Biochemist: The target is a DUF6482 family protein from Pseudomonas aeruginosa, possibly just one domain of it: MNMQDLAGRVQAGHIDALHLVSLEGGIYVLEAQMGGRAYPVEDDLGQPVSLRSVEHARQVLRGLDRVPVSLVS

The starting binder is an antibody Fv: VH: QVQLVESGGGVVQPGRSLRLSCAASGFTFSSYAMHWVRQAPGKGLEWVAVIFERPSIKYYTDSVKGRFTISRDNSKNTLYLQMNTLRAEDTAVYYCARTLNSDPDADSGALSVWGKGTTVTVSS VL: DIQMTQSPSSLSASVGDRVTITCRASQSISKYLNWYQQKPGKAPKLLIYAASSLQSGVPSRFSGSGSGTDFTLTISSLQPEDFATYYCQQDYSAPFTFGGGTKVEIK

Folding the sequences together gives this model.
């Protein structure tokens, strides 16, 4: 799902959690947990959003602070 | 000894395709993110693409997205760049590069190992 | 995309000079800034990673500083082998963009 779709689903209460999945070099990709499934969060070009930290995720997800963000491997 | 060797460069007309290869040795290839970086004649470095140790995770610079595909074959210790619909502005030396450390806790994607480069020339 | 602006684009200096090169990011990139050296006809060589960490085998006259948007590479006493082009690169988020480069020439 893209960032705009994610924002709408968060406001609708559909998103249970956001997970940061770690990659080499301290890069994370973001997955949204919804209805028991994981959905990659993507930019406007369909590429996974790449992040460096929970703090970086909060900056990118501005206004979505109500959903837990956690690190997973 | 850690080594990267690019091949597959050549002279082609616009609209044609090339596939670049990068043979890796001296390290656990499957554990590293691998990058392509290019340099047009007389110009600076341009980051092109990365493929992570999770090979489904790939990123491209905007100017090549939809035309280039990065891939890897871990059984052959080889990185690839499939370049379709080539344009004059794709003319460059293409380097493959490896990050300095495969450990996620290293918290850096800096490129410490580079190949010698392979030259791609796109001209009519 | 994060744009990286290097300055100056070129400079002339003498052996023994202190040389300072700057790199500015279009948004905060925290510490995720690397410096590379390139000589004509050669592949780039990593000098500094994570803004200030010196890569193994790189002389201590090279140092890096900064965080956020403004970064500096310093060569404390320029040597003959340091005449090259220098590039910064961010690895904060993809695409992992390079700066335009700074050519260091003999005066």
């Amino acid at each position: 799902m893209n960032m705009q779709d994610l924002a709408g689903r968060v406001q609708a209460g559909h998103i249970d959690a956001l997970h940061l999945v770690s990659l080499e070099g301290g890069i994370y990709v973001l997955e949204a947990q919804m209805g028991g499934r994981a959905y990659p969060v993507e930019d406007d070009l369909g590429q996974p959003v790449s992040l460096r930290s929970v703090e970086h995720a909060r900056q990118v997800l501005r206004g979505l602070d109500r959903v837990p963000v956690s690190l997973v491997s | 000894q850690v080594q990267l060797v690019e091949s597959g460069g050549g002279v082609v007309q616009p609209g044609r395709s090339l596939r670049l290869s990068c043979a890796a040795s001296g390290f656990t290839f499957s554990s590293y993110a691998m990058h392509w970086v290019r340099q047009a004649p007389g110009k600076g470095l341009e980051w092109v693409a990365v493929i992570f140790e999770r090979p489904s995770i790939k990123y491209y610079t905007d100017s090549v997205k939809g035309r280039f595909t990065i891939s890897r074959d871990n059984s052959k210790n080889t990185l690839y760049l499939q370049m379709n619909t080539l344009r004059a502005e794709d003319t460059a030396v293409y380097y493959c590069a490896r990050t300095l450390n495969s450990d996620p806790d290293a918290d850096s994607g800096a490129l410490s190992v580079w190949g010698k480069g392979t030259t791609v020339t796109v001209s009519s | 995309d994060i744009q990286m602006t290097q300055s100056p684009s070129s400079l002339s200096a003498s052996v023994g000079d202190r040389v300072t090169i700057t790199c500015r990011a279009s948004q905060s990139i925290s510490k995720y800034l690397n410096w590379y050296q390139q000589k004509p006809g050669k592949a780039p060589k990593l000098l500094i990673y994570a803004a200030s960490s010196l890569q193994s085998g790189v002389p201590s006259r090279f140092s890096g500083s900064g965080s956020g948007t403004d970064f500096t590479l310093t060569i404390s006493s320029l040597q003959p082998e340091d005449f090259a082009t220098y590039y910064c690169q961010q690895d904060y988020s993809a695409p992992f963009t390079f700066g335009g480069g700074t050519k260091v020439e003999i005066k």

Numbering runs sequentially along each chain, and the antibody's residues are marked HC for heavy chain or LC for light chain. How does it sit?

Structural biologist: These structures and binding effects are all predictions, so they may be mistaken. CDR-H2 lies against target L23, E24 and I27, and HC R54 forms a salt bridge with target E31. CDR-H3 hydrogen-bonds to target E24 and the backbone of G25 and G26. HC Y59 rests on target Q47, P48 and S50, while LC Y32, D91 and Y92 gather around target R52.

Biochemist: HC F52 lies against target L23 and I27. True or false: HC F52->Y would boost affinity.

Structural biologist: True, predicted affinity goes up, and this candidate becomes the parent for further mutations. Tyrosine keeps an aromatic ring against both hydrophobic residues. The contacts don't explain what its hydroxyl adds.

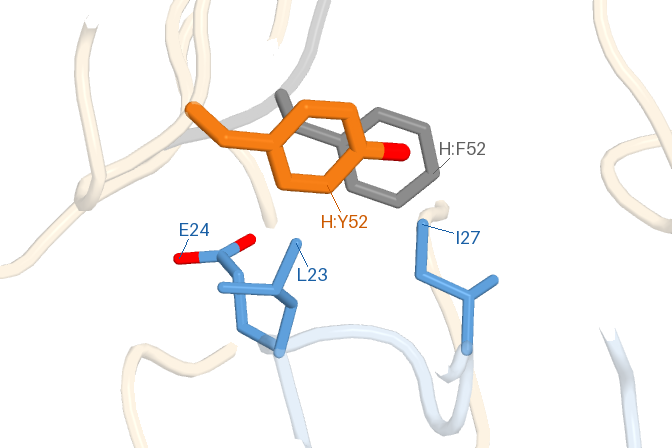
HC F52->Y near target L23, E24 and I27, with the old side chain gray, the new one orange and the target's residues blue. In every panel, a dashed line is a polar contact in that particular model; the text follows the consensus of the predictions, so the two can differ.

Biochemist: HC E53 touches target L23 and E24 and hydrogen-bonds to the E24 backbone, putting two negative charges close together. Any binding benefit from HC E53->K?

Structural biologist: None. It's a large predicted liability, so the parent stays. Lysine still touches target E24 but loses the hydrogen bond and the L23 contact. HC T99 also packs less against E24, though HC Y52 now meets it. Glutamate's fit seems to matter more than pairing opposite charges.

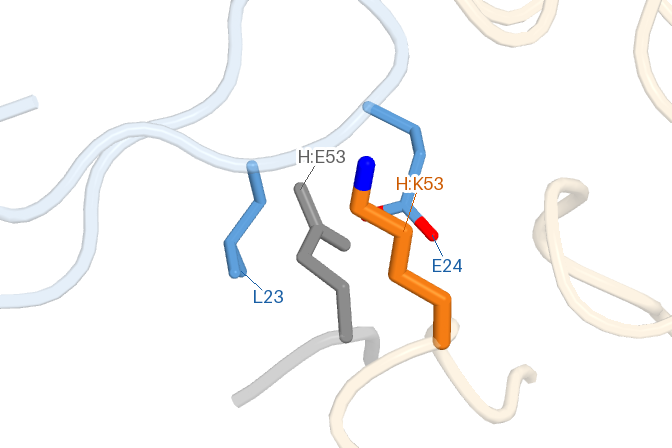
HC E53->K beside target L23 and E24.

Biochemist: HC Y52 covers target L23 and I27, and HC R54 meets target V21 and E31. At target R52, HC D107 makes a salt bridge and LC D91 a backbone hydrogen bond. Is HC Y52->N/HC R54->H/HC D107->E/LC D91->S predicted to strengthen or weaken binding?

Structural biologist: To weaken it greatly, and it is dropped. No reliable pose emerges, so the new contacts are unknown. Losing both the ring and the arginine's charge is a plausible cause.

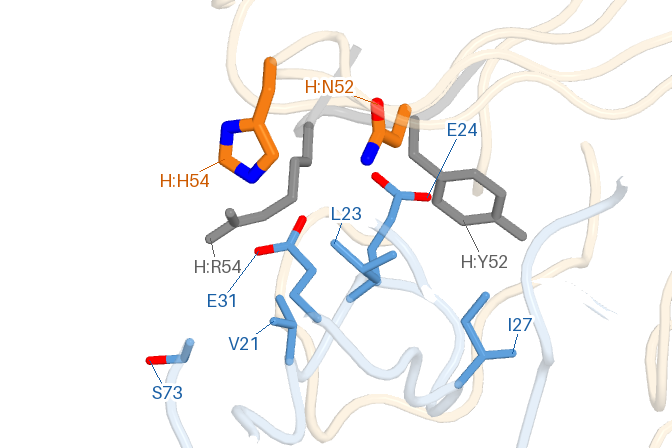
HC Y52->N/HC R54->H overlaid on the parent's pose, near target V21, L23, E24, I27 and E31.

Biochemist: HC Y32 only grazes target E24, while HC Y52 sits on target L23 and I27. What's the likely effect of HC Y32->L/HC Y52->H?

Structural biologist: A large loss in predicted binding, so the parent stands. This candidate can't be placed with confidence either. The smaller, more polar histidine may cover the hydrophobic patch poorly, but the leucine could also contribute.

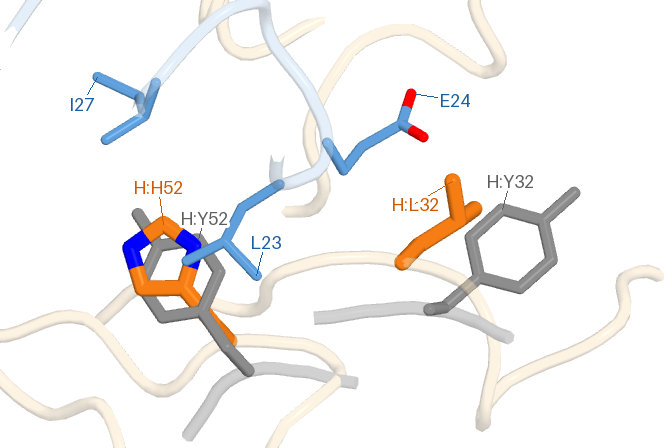
HC Y32->L/HC Y52->H with target L23, E24 and I27.

Biochemist: In the parent, HC S108 just brushes target G25, and LC P95 has no consistent contact. True or false: HC S108->G/LC P95->R would boost affinity.

Structural biologist: True, computed affinity rises, and both mutations carry forward. HC G108 and D103 form backbone-to-backbone hydrogen bonds with target G25. LC R95 lies along target Q47 and hydrogen-bonds to it, and HC K65 bonds to the target L45 backbone, although HC D107 loses its salt bridge. Glycine may let the loop settle closer while arginine reaches a new polar partner, but their contributions can't be separated.

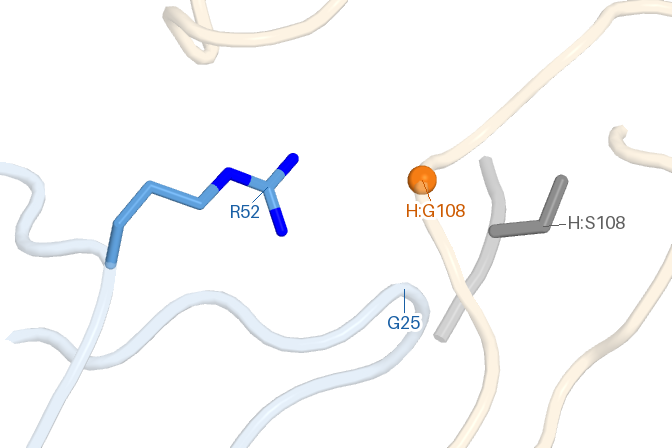
HC S108->G with target G25 and R52.

Biochemist: HC Y59 contacts target Q47, P48 and S50 and hydrogen-bonds to the P48 backbone. HC N101 and S102 skim target E24, and LC Y92 holds target R52 by packing and a backbone hydrogen bond. Any benefit from HC Y59->F/HC N101->K/HC S102->A/LC Y92->F?

Structural biologist: Yes, a predicted benefit, making this the new parent. HC F59 stays on target P48 and S50 but gives up the hydrogen bond and Q47, while the other three positions keep their contacts. HC A33 and Y52 lose packing against target E24, as HC I57 does against P48. Those losses don't explain the gain, and no single mutation can take the credit.

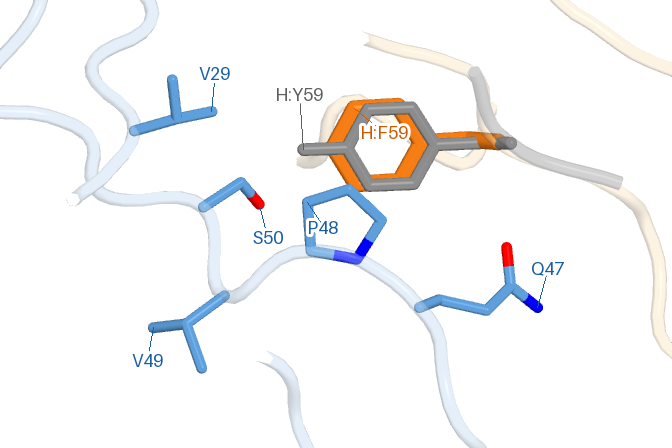
HC Y59->F among target V29, Q47, P48, V49 and S50.

Biochemist: HC A106 lightly touches target G25 and G26. Is HC A106->S predicted to strengthen or weaken binding?

Structural biologist: Neither; predicted binding stays about the same, and alanine is kept. Serine adds a hydrogen bond to the target G25 backbone, which may only repay the cost of taking its hydroxyl out of water.

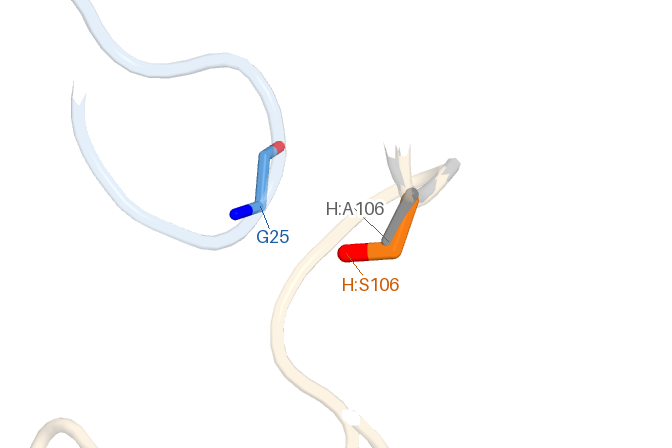
HC A106->S next to target G25.

Biochemist: HC K58 grazes target P48, and LC A94 grazes target I27 and S50. What's the likely effect of HC K58->M/LC A94->L?

Structural biologist: A large loss in modelled binding, so neither is kept. HC M58 remains peripheral, while LC L94 presses against target I27 and S50. HC E53 comes off target L23, and HC A33 and Y52 gain packing against E24. Leucine's bulk may shift the whole fit, though the methionine isn't ruled out.

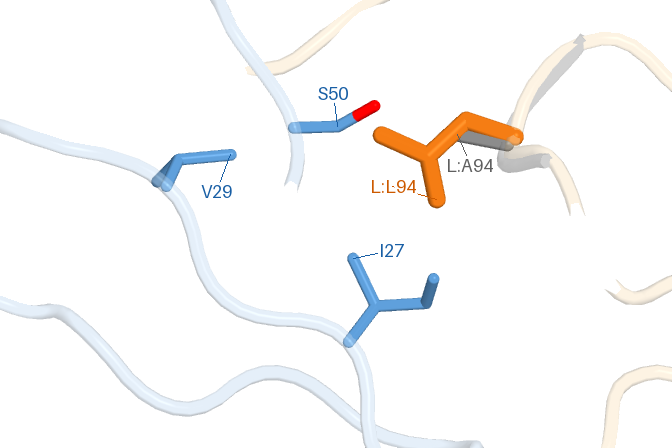
LC A94->L with target I27, V29 and S50.

Biochemist: LC Y32 leans on target R52. True or false: LC Y32->F would boost affinity.

Structural biologist: False; predicted affinity stays level, and the parent is unchanged. Phenylalanine rests on the arginine too, suggesting that the ring does the work and the hydroxyl is dispensable.

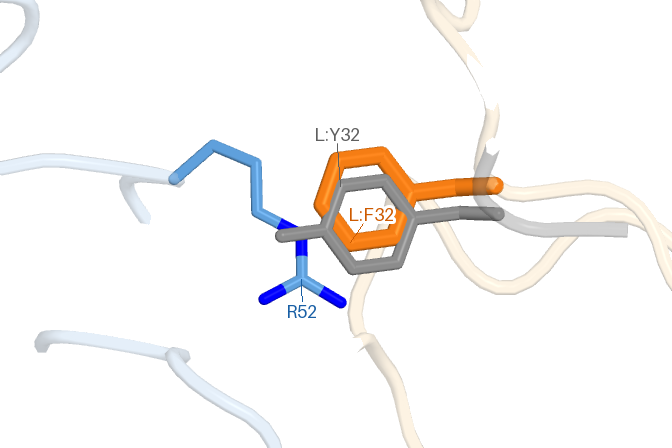
LC Y32->F beside target R52.

Biochemist: HC F59 sits on target P48 and S50, and LC D91 bonds through its backbone to target R52. Any benefit from HC F59->H/LC D91->L?

Structural biologist: None. The pair is a major predicted liability and is set aside. Histidine stays on target P48 and bonds to its backbone but leaves S50, while leucine preserves the bond to R52. HC K101 gains contact with target E24, but HC D103 and P104 lose their bonds to G25 and G26, and HC P104 leaves L23. That looser CDR-H3 may explain the drop, whichever mutation causes it.

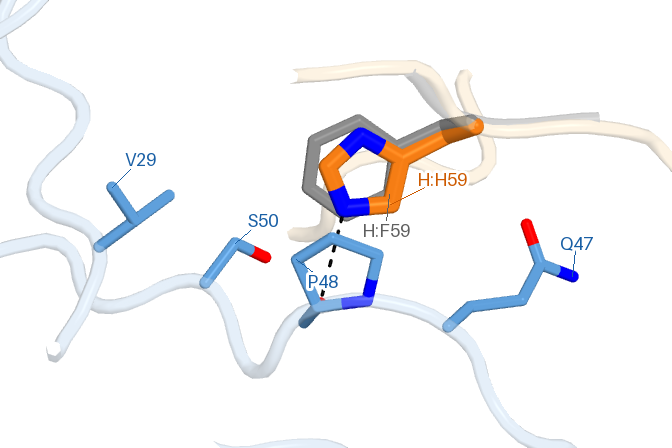
HC F59->H with target V29, Q47, P48 and S50.

Biochemist: HC E53 engages target L23 and E24, and HC R54 touches V21 and pairs with E31. LC A94 skims target I27 and S50, and LC R95 bonds to Q47. Is HC E53->D/HC R54->Y/LC A94->E/LC R95->P predicted to strengthen or weaken binding?

Structural biologist: To weaken it sharply, so the parent remains. There is no trustworthy pose to inspect. Removing two arginines with polar partners could be costly, as could shortening one acid or adding another.

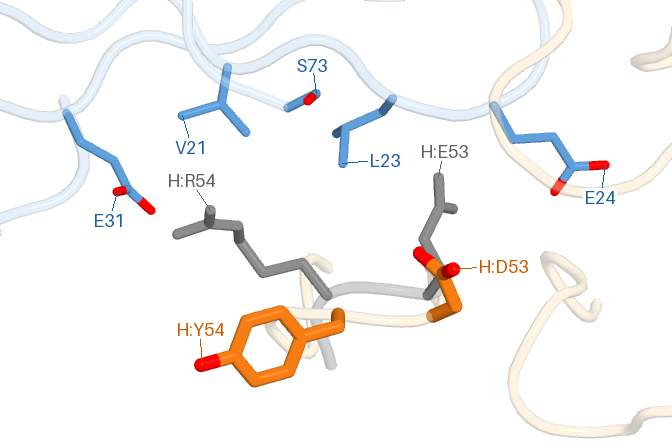
HC E53->D/HC R54->Y overlaid on the parent's pose, near target V21, L23, E24 and E31.

Biochemist: Given how lightly LC A94 meets target I27 and S50, what's the likely effect of LC A94->S alone?

Structural biologist: A loss in predicted binding, so alanine stays. Serine makes the same faint contacts, which leaves the cause unclear. Since leucine and glutamate here also appear in weaker-ranked candidates, the position may prefer something small and nonpolar.

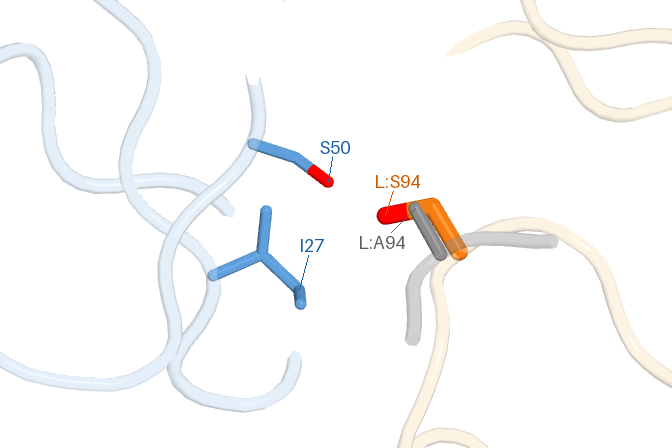
LC A94->S near target I27 and S50.

Biochemist: HC E53 and T99 both hydrogen-bond to target E24, HC F59 covers target P48 and S50, and LC F92 holds target R52. True or false: HC E53->K/HC F59->Y/HC T99->S/LC F92->Y would boost affinity.

Structural biologist: False; predicted affinity falls steeply, and none of these carries forward. HC Y59 regains its bond to target P48, and LC Y92 keeps R52. But HC K53 hardly reaches target E24, and HC S99 has no stable contact. HC D103, P104 and G108 lose their backbone bonds to target G25 and G26, with HC D105 bonding to G26 instead. The lysine is the main suspect, given its effect alone.

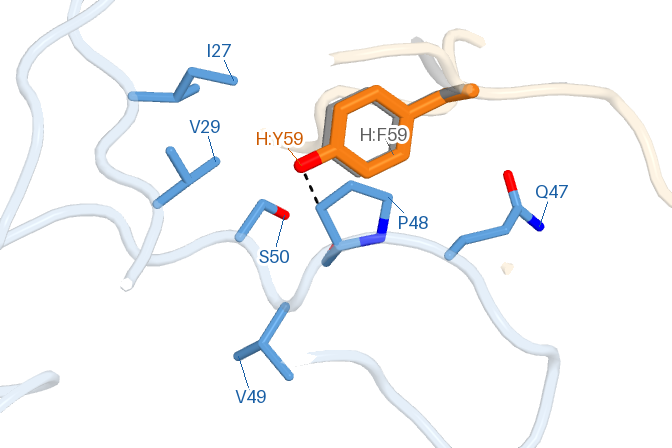
HC F59->Y with target I27, V29, Q47, P48, V49 and S50.

Biochemist: HC A33, through its backbone, and HC E53 both bond to target E24. LC Y32 rests on target R52, and LC R95 bonds to target Q47. Any benefit from HC A33->G/HC E53->K/LC Y32->L/LC R95->T?

Structural biologist: None. It's a severe liability in the predictions, and the parent holds. HC G33 and LC L32 keep their contacts, but HC K53 and LC T95 only brush their partners. CDR-H3 rearranges its backbone bonds as in the previous candidate. Again the lysine could account for much of this, perhaps compounded by losing the bond to target Q47.

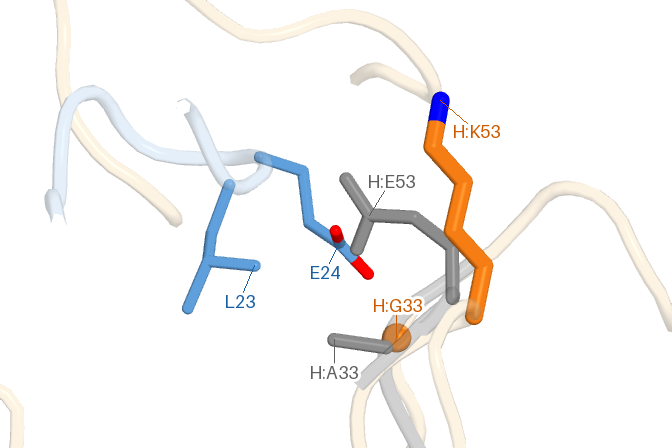
HC A33->G/HC E53->K beside target L23 and E24.

Biochemist: HC Y52 now rests mainly on target L23. Is HC Y52->Q predicted to strengthen or weaken binding?

Structural biologist: To weaken it, so tyrosine is retained. Glutamine still meets target L23, but HC P104 no longer does, and HC D103 loses its bond to target G25. A large ring here may help support CDR-H3 as well as cover the leucine.

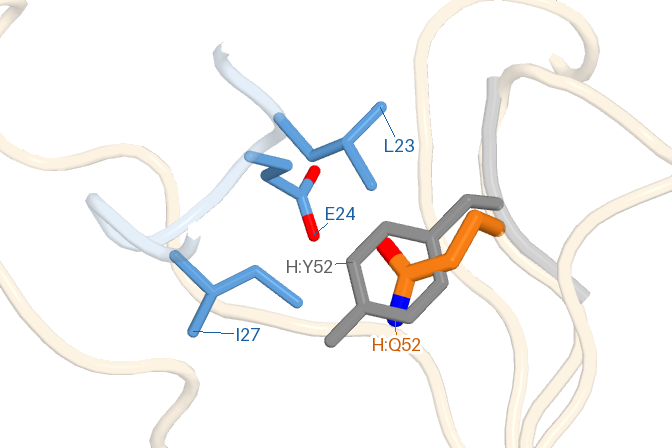
HC Y52->Q with target L23, E24 and I27.

Biochemist: HC A102 makes only glancing contact with target E24. What's the likely effect of HC A102->S?

Structural biologist: Likely no real change in predicted binding, and the parent stays. Serine is just as peripheral. This reversal suggests that the alanine contributes little to the gain of the group it arrived with.

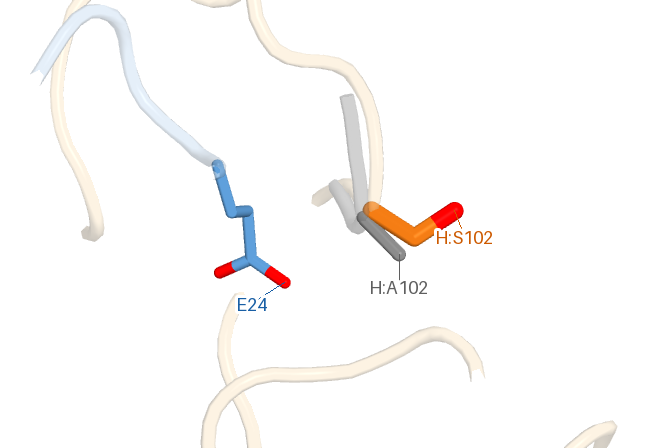
HC A102->S near target E24.

Biochemist: Which design comes out best overall?

Structural biologist: The one carrying HC F52->Y/HC Y59->F/HC N101->K/HC S102->A/HC S108->G/LC Y92->F/LC P95->R. Its predicted binding is far better than the starting design's, with moderate confidence in the modelled interface.

Its sequence is: VH: QVQLVESGGGVVQPGRSLRLSCAASGFTFSSYAMHWVRQAPGKGLEWVAVIYERPSIKFYTDSVKGRFTISRDNSKNTLYLQMNTLRAEDTAVYYCARTLKADPDADGGALSVWGKGTTVTVSS VL: DIQMTQSPSSLSASVGDRVTITCRASQSISKYLNWYQQKPGKAPKLLIYAASSLQSGVPSRFSGSGSGTDFTLTISSLQPEDFATYYCQQDFSARFTFGGGTKVEIK

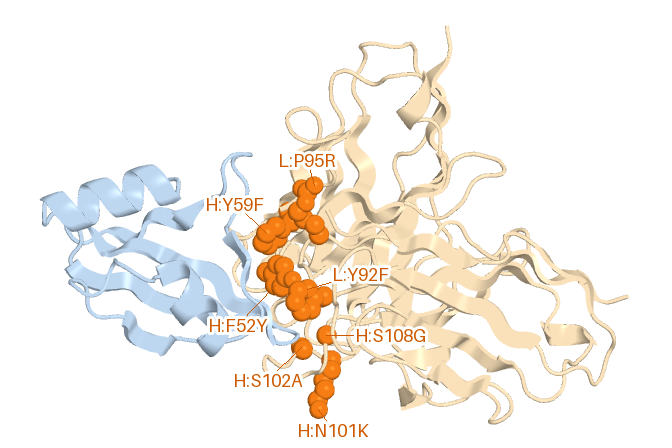
The whole final complex, with the target pale blue, the binder pale orange and side chains that differ from the start as orange spheres.

Biochemist: So what does this target want from a binder?

Structural biologist: The predictions favor a close fit around target L23 through G26. That means tyrosine at HC 52 against L23, glutamate at HC 53 bonding to the E24 backbone, and a CDR-H3 backbone paired with G25 and G26. They also favor a small alanine at LC 94, and accept either tyrosine or phenylalanine at LC 32 against target R52.

With support only from combined mutations, they lean toward glycine at HC 108, threonine at HC 99, arginines at HC 54 and LC 95 for target E31 and Q47, and phenylalanines at HC 59 and LC 92 for target P48 and R52.

They argue against lysine at HC 53, however inviting the nearby negative charge looks, against smaller polar residues at HC 52, and against polarity or, less certainly, bulk at LC 94.